# Mutating a nanobody against ribosomal protein bL17

The surface covered by this nanobody combined helix, strand and loop, with hydrophobic side chains lying among polar and charged ones. It belonged to large ribosomal subunit protein bL17 of Lawsonia intracellularis. All structures and binding outcomes described here were computed, not measured.

Target sequence: MRHKNSGKKLNRTPSHRKALFRNMANELIKHGKICTTETKAKELRRIVEPLITLALRNDLHSRRLAFQSMGDHQLVKHLFNNVAPAFVNVPGGYTRITRLALRRKGDCAPMAMIEFTCQKIDEKSI

Starting nanobody: QVQLQESGGGLVQAGGSLRLSCAASGNISDSNQMGWYRQAPGKEREFVAAIFSDRRPSYADSVKGRFTISRDNAKNTVYLQMNSLKPEDTAVYYCASGFGRYWGQGTQVTVSS

Modelled complex:
Amino acid sequence: MRHKNSGKKLNRTPSHRKALFRNMANELIKHGKICTTETKAKELRRIVEPLITLALRNDLHSRRLAFQSMGDHQLVKHLFNNVAPAFVNVPGGYTRITRLALRRKGDCAPMAMIEFTCQKIDEKSI
Amino acid sequence: QVQLQESGGGLVQAGGSLRLSCAASGNISDSNQMGWYRQAPGKEREFVAAIFSDRRPSYADSVKGRFTISRDNAKNTVYLQMNSLKPEDTAVYYCASGFGRYWGQGTQVTVSS
């Protein structure tokens, strides 16, 4: 007798999923870009863009909240001092997701690049 | 590993102009974001300007309207045109790639009254 699957977004436990996305967010902040599945890139954007907004507030409470999320003191310092200031006075999103032509072997998952970027002048405003 | 080489620093009168250059070499895949930071004596290093691979710049409020960042992708070189310079702009200017993953050695800019 088959049990109906309740459907989790990524088929992972909440703890494992949280650790996965913490690690990916830290890698994105450290390197400025990462390659992953399109689904993971979209979820990562939802996590990282609020971290940039938080870092732009640049107060003690914001640093504590970022550390709770990131778990790495040096990366929090890097985010607040070096990454977030580049987005001061930038309207709109802080990341761009670009689909890649290649698919992941096995499950054929669509791959994408997620990277920090400003809103393009040519695409969004004139 | 990315190597960053700044040039164009010097002494200039208040109200004058100066153009900084930063050439990137090595593993240039890490140079998609480039920017300028500065450190005045006795102060912490602060953000000045950044440009991304799509050439959309951002600026600190203290320099907006006076400084212009631009990029030549063929040369993998970033420029900072500094106009209407003030004594408060006196600092060591550092080129950075990857949001400060890599740093240049710095170039001195001195603005006299």

Residues are numbered sequentially along each chain, not by an antibody scheme. In the starting model, the binder's F52 (CDR2) and F99 (CDR3) shared the target's F87 and F116. The binder's R56 lay along target residues C118 to I121, while its framework residues Y37 and F47 covered the target's N82, P85 and A86. This design was the first lead, and each mutant was made from, and compared with, the current lead.

## F52L, F99T and R101Y

With F52L, F99T and R101Y, the complex was predicted to be far more loosely bound. No reliable pose emerged, so the new contacts were unknown. Both phenylalanines covering the target's F87 and F116 had become smaller, plausibly leaving that hydrophobic patch poorly filled.

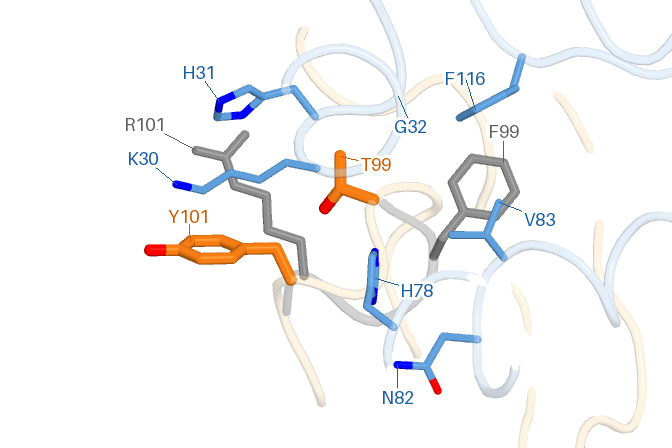
F99T and R101Y are laid onto the earlier pose near target H31, V83 and F116, with old side chains gray, new ones orange and target residues blue. These views use one predicted model apiece and draw its polar contacts as dashes; a bond that most other predictions lack is treated as absent in the text.

## F52W, R56E and F99M

According to the model, F52W, R56E and F99M decreased binding. The binder's M99 kept the phenylalanine's partners, and W52 exchanged the target's F116 for A86. In CDR2, however, E56 lost the arginine's hold on target C118 to I121, including its backbone hydrogen bonds. Glutamate is shorter and cannot donate to backbone carbonyls, which may explain the loss.

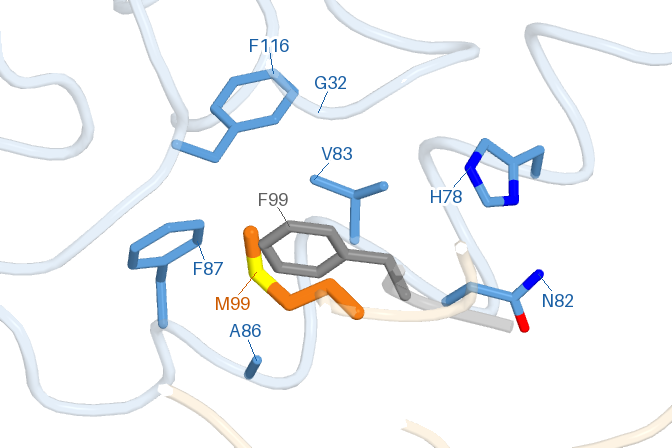
F99M is shown beside target V83, A86, F87 and F116.

## D54Y and R101Q

Once D54Y and R101Q were introduced, the predicted interaction weakened. In CDR2, tyrosine rested against the target's Q119 in place of a salt bridge to R96, while Q101 in CDR3 hydrogen-bonded to the target's H31 backbone. The binder's F52 lost target F87 and T117, suggesting that a bulky neighbour disturbed the loop.

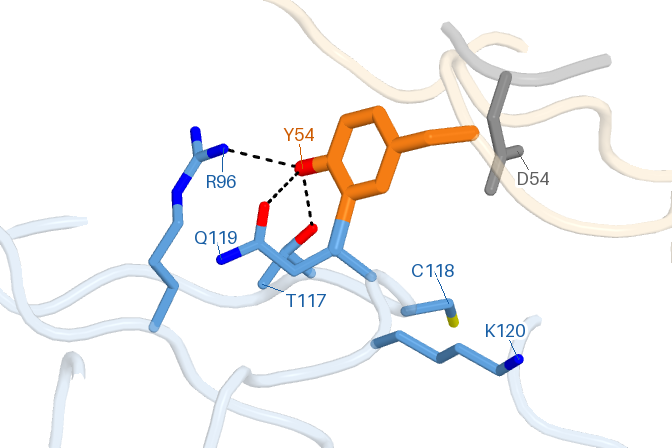
D54Y is shown near target R96, Q119 and K120, with the old binder laid onto the new pose.

## Q33M, D54S and G98Y

The mutant carrying Q33M, D54S and G98Y was predicted to bind far more tightly. In CDR3, Y98 lay against the target's K33 and hydrogen-bonded to it, where glycine had made no lasting contact. S54 traded the salt bridge with target R96 for a hydrogen bond to the C118 backbone. M33 in CDR1 only grazed target A86, and the binder's E44 and R56 gained hydrogen bonds to target N81 and N89.

Filling unused space and pairing with exposed backbone could both have helped, but their shares were not separable. All three mutations passed into the current lead.

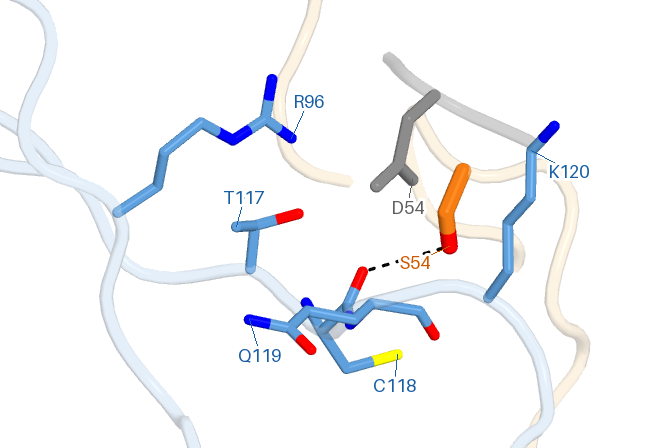
D54S is shown beside target R96, C118 and K120.

## N32R, P57T and R101L

For predicted binding, N32R, P57T and R101L were harmful. In CDR1, N32 had hydrogen-bonded to the backbone of target G32 and F116; arginine instead formed a salt bridge with E115, close to the like-charged R96. Binder position 57 stayed clear of the target. L101 lost the arginine's hydrogen bond to target H31 and scarcely reached it, a possible cost.

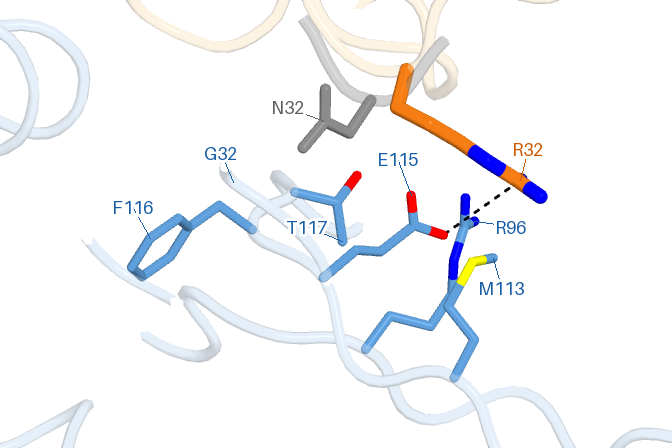
N32R is shown among target R96, E115 and F116.

## A50R and S53G

The computed outcome of A50R and S53G, both in CDR2, was a greatly destabilized complex without a dependable pose. A50 had just brushed the target's A86, so arginine may have lacked room. Glycine also removed the hydroxyl that had bonded to target T117.

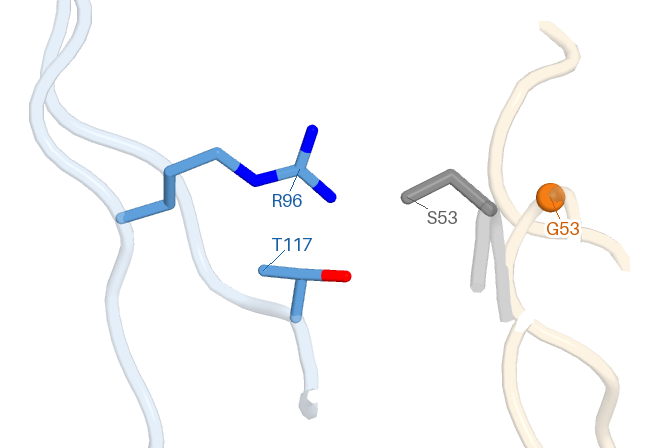
S53G is laid onto the earlier pose near target R96 and T117.

## R56L and S58G

With R56L and S58G, the modelled complex seemed much more loosely bound. R56 had lain against the target's V90, C118 and I121 and bonded to the N89 backbone, while S58 had bonded to the A86 backbone. Neither replacement held the target, and the pose shifted, loosening CDR3 contacts too. These CDR2 side chains probably helped to position the whole binder.

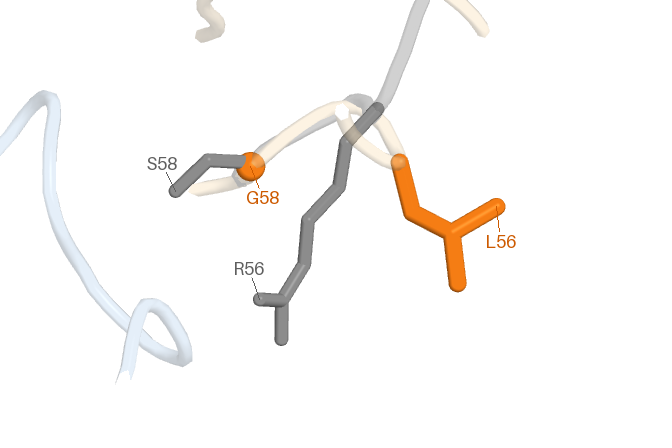
R56L and S58G are shown with the old binder laid onto the new pose and no target residue close enough to draw.

## N32R and S54D

According to the model, N32R and S54D left binding essentially unaffected. Salt bridges from R32 to target E115 and from D54 to target R96 replaced backbone hydrogen bonds, and the binder's D30 paired with target K33. Meanwhile the binder's R56 lost target N89 and V90. The gains apparently only offset the losses, and the current lead was kept.

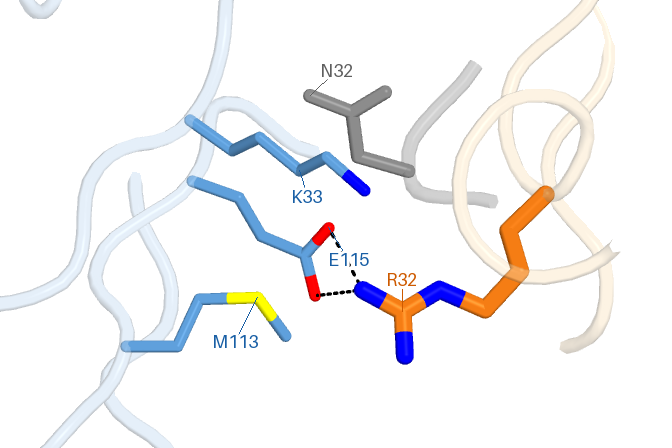
N32R is shown near target K33, M113 and E115, with the old binder laid onto the new pose.

## N32F, R56L and F99L

Once N32F, R56L and F99L were introduced, the predicted interaction weakened sharply. The pose was too uncertain to read. Binder positions 32 and 56 had lost the polar groups that bonded to target backbone, and position 99 its aromatic ring, so each CDR may have given up an attachment.

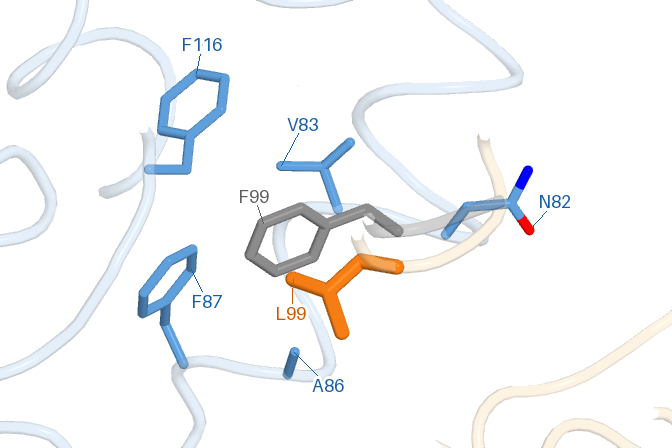
F99L is laid onto the earlier pose beside target V83, A86, F87 and F116.

## R56N and R101E

The mutant with R56N and R101E was expected to bind far more loosely, and could not be placed reliably. Asparagine was probably too short to span the target's N89 to I121 as arginine had. Glutamate reversed the charge facing target H31, with an effect that could not be separated.

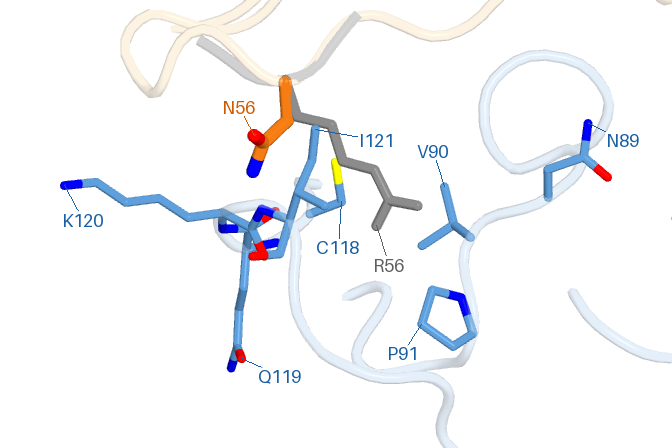
R56N is laid onto the earlier pose near target N89, V90, C118 and I121.

## F99Y and R101S

For modelled binding, F99Y and R101S were detrimental. Y99 kept the ring's hydrophobic partners and added a hydrogen bond to the target's F116 backbone, whereas S101 lost the bond to target H31 and hardly touched it. Either that loss or the cost of burying a hydroxyl could have outweighed the new bond.

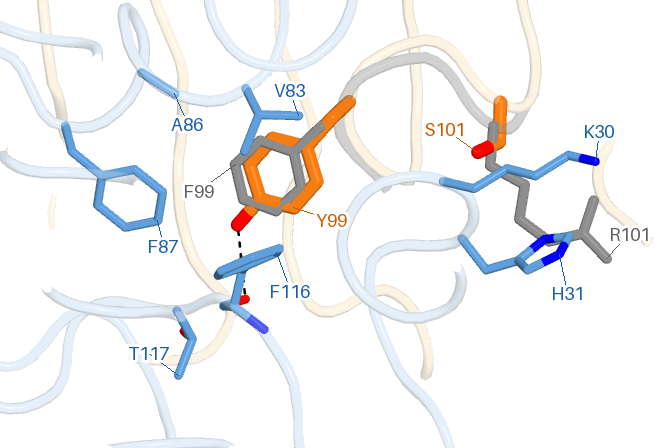
F99Y and R101S are shown beside target H31, F87 and F116.

## N32R, S53T and S54N

The predicted outcome of N32R, S53T and S54N was a much less stable complex. R32 again paired with target E115. T53 and N54 both turned to the target's Q119, abandoning the serines' bonds to T117 and the C118 backbone, and the binder's F52 and R56 lost contacts nearby. The larger side chains seemed to fit this turn of CDR2 poorly.

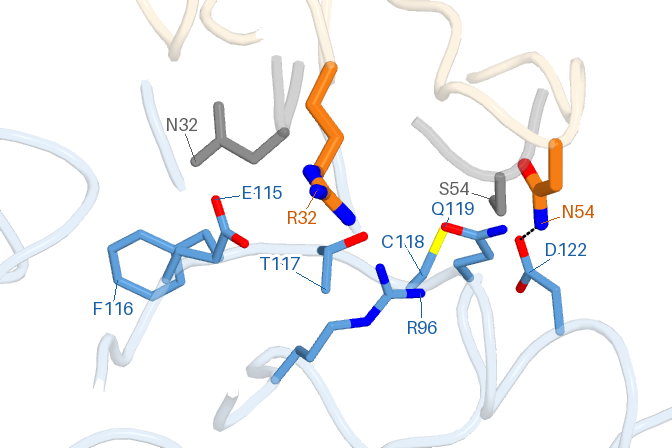
N32R and S54N are shown near target R96, E115, C118 and Q119.

## N32R, S53T and S58N

With N32R, S53T and S58N, the computed complex seemed more loosely bound. R32 formed its salt bridge, and N58 bonded to the backbone of target V88 as well as A86. However, T53 lost the hydrogen bond to target T117, and the binder's R56 lost target N89 and V90. A local gain apparently did not repay losses along the loop.

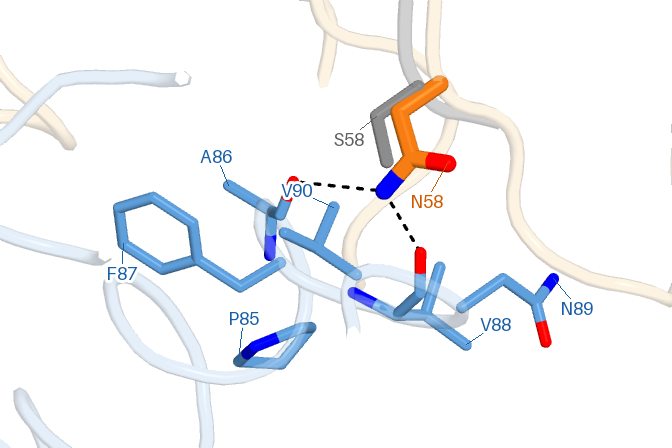
S58N is shown beside target A86, V88 and N89.

## N32R and R55G

According to the model, N32R and R55G increased binding. R32 exchanged its backbone bonds for the salt bridge with target E115, despite the nearby R96, and the binder's S29 and D30 engaged target K33. Position 55 in CDR2 had no stable target contact before or after.

Glycine may have relaxed the turn or removed repulsion, since the binder's R55 had approached target R96 in the N32R and S54D mutant. Neither mutation was tested alone, and both joined the current lead.

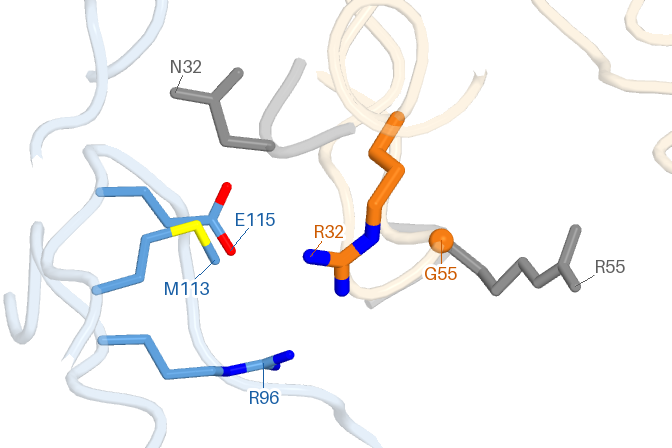
N32R and R55G are shown near target R96, M113 and E115, with the old binder laid onto the new pose.

## S54G and S58K

Once S54G and S58K were introduced, the modelled interaction weakened. G54 gave up the bond to the target's C118 backbone. K58 left target A86 for V88, V90 and C118, and the binder's R56 lost its bond to target N89. The long lysine may have intruded on the arginine's space.

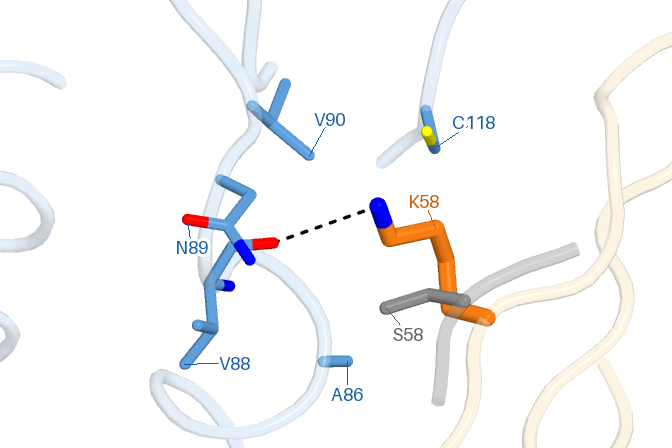
S58K is shown beside target A86, V88, V90 and C118.

## S29Y, F52Y and Y98R

The mutant bearing S29Y, F52Y and Y98R was predicted to bind far more loosely, with no trustworthy pose. The binder's S29 and Y98 had both touched the target's K33, so the mutations probably crowded that lysine and brought a like charge beside it. Y52 also added a hydroxyl to a ring that had rested on target A86 and F87.

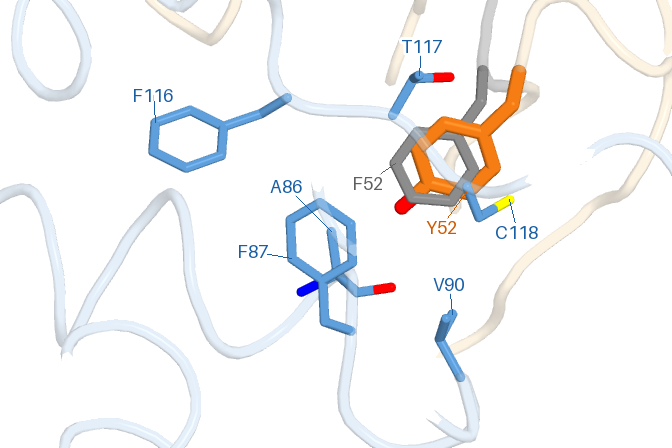
F52Y is laid onto the earlier pose near target A86, F87, T117 and C118.

## R56L, F99I and R101Y

For predicted binding, R56L, F99I and R101Y were very harmful. L56 again failed to hold the target, and I99 lost target N82 and A86. Y101 lay against target K30 and H31, removing a positive charge near K33, but this evidently did not compensate. The binder's S53 also lost its bonds to target E115 and T117.

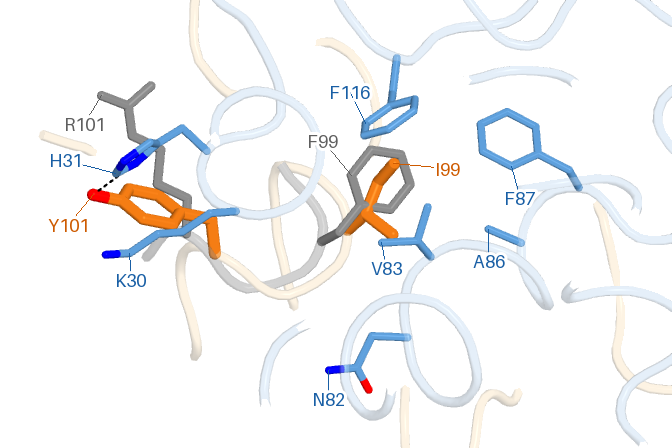
F99I and R101Y are shown beside target K30, H31, V83, F87 and F116.

## The final design

The best design carried N32R, Q33M, D54S, R55G and G98Y. It was predicted to bind far better than the starting nanobody, with a confidently modelled interface.

Final sequence: QVQLQESGGGLVQAGGSLRLSCAASGNISDSRMMGWYRQAPGKEREFVAAIFSSGRPSYADSVKGRFTISRDNAKNTVYLQMNSLKPEDTAVYYCASYFGRYWGQGTQVTVSS

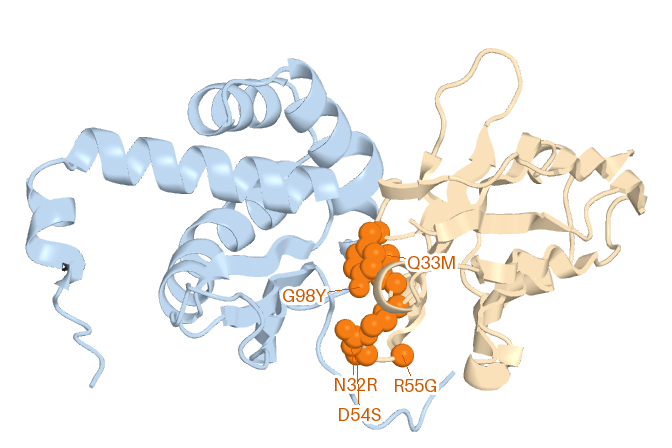
The final complex shows the target in pale blue, the binder in pale orange and side chains that differ from the start as orange spheres.

## What the target asks of a binder

Because mutations always came in groups, preferences at single positions remain inferences. The predictions favored phenylalanine at binder positions 52 and 99, covering the hydrophobic patch around target A86 and F87. They favored arginine at 56, long enough to lie along target C118 and I121 while bonding to the N89 backbone, and small serines at 53, 54 and 58, bonding to target T117, C118 and A86.

At the edge, the models favored the binder's Y98, S29 and D30 around target K33, and R101 against target H31. Arginine at 32, facing target E115, improved the prediction only in company with glycine at 55. The framework's Y37, E44, F47 and D61 held the target's N81 to N89 stretch but were never varied.

The predictions disfavored mutants that replaced either phenylalanine or the arginines at 56 and 101, or that put larger side chains at 50, 53 and 58. They also disfavored tyrosine, asparagine or glycine at 54, and gave little reward for a new hydrogen bond or salt bridge when CDR2 lost its existing hold.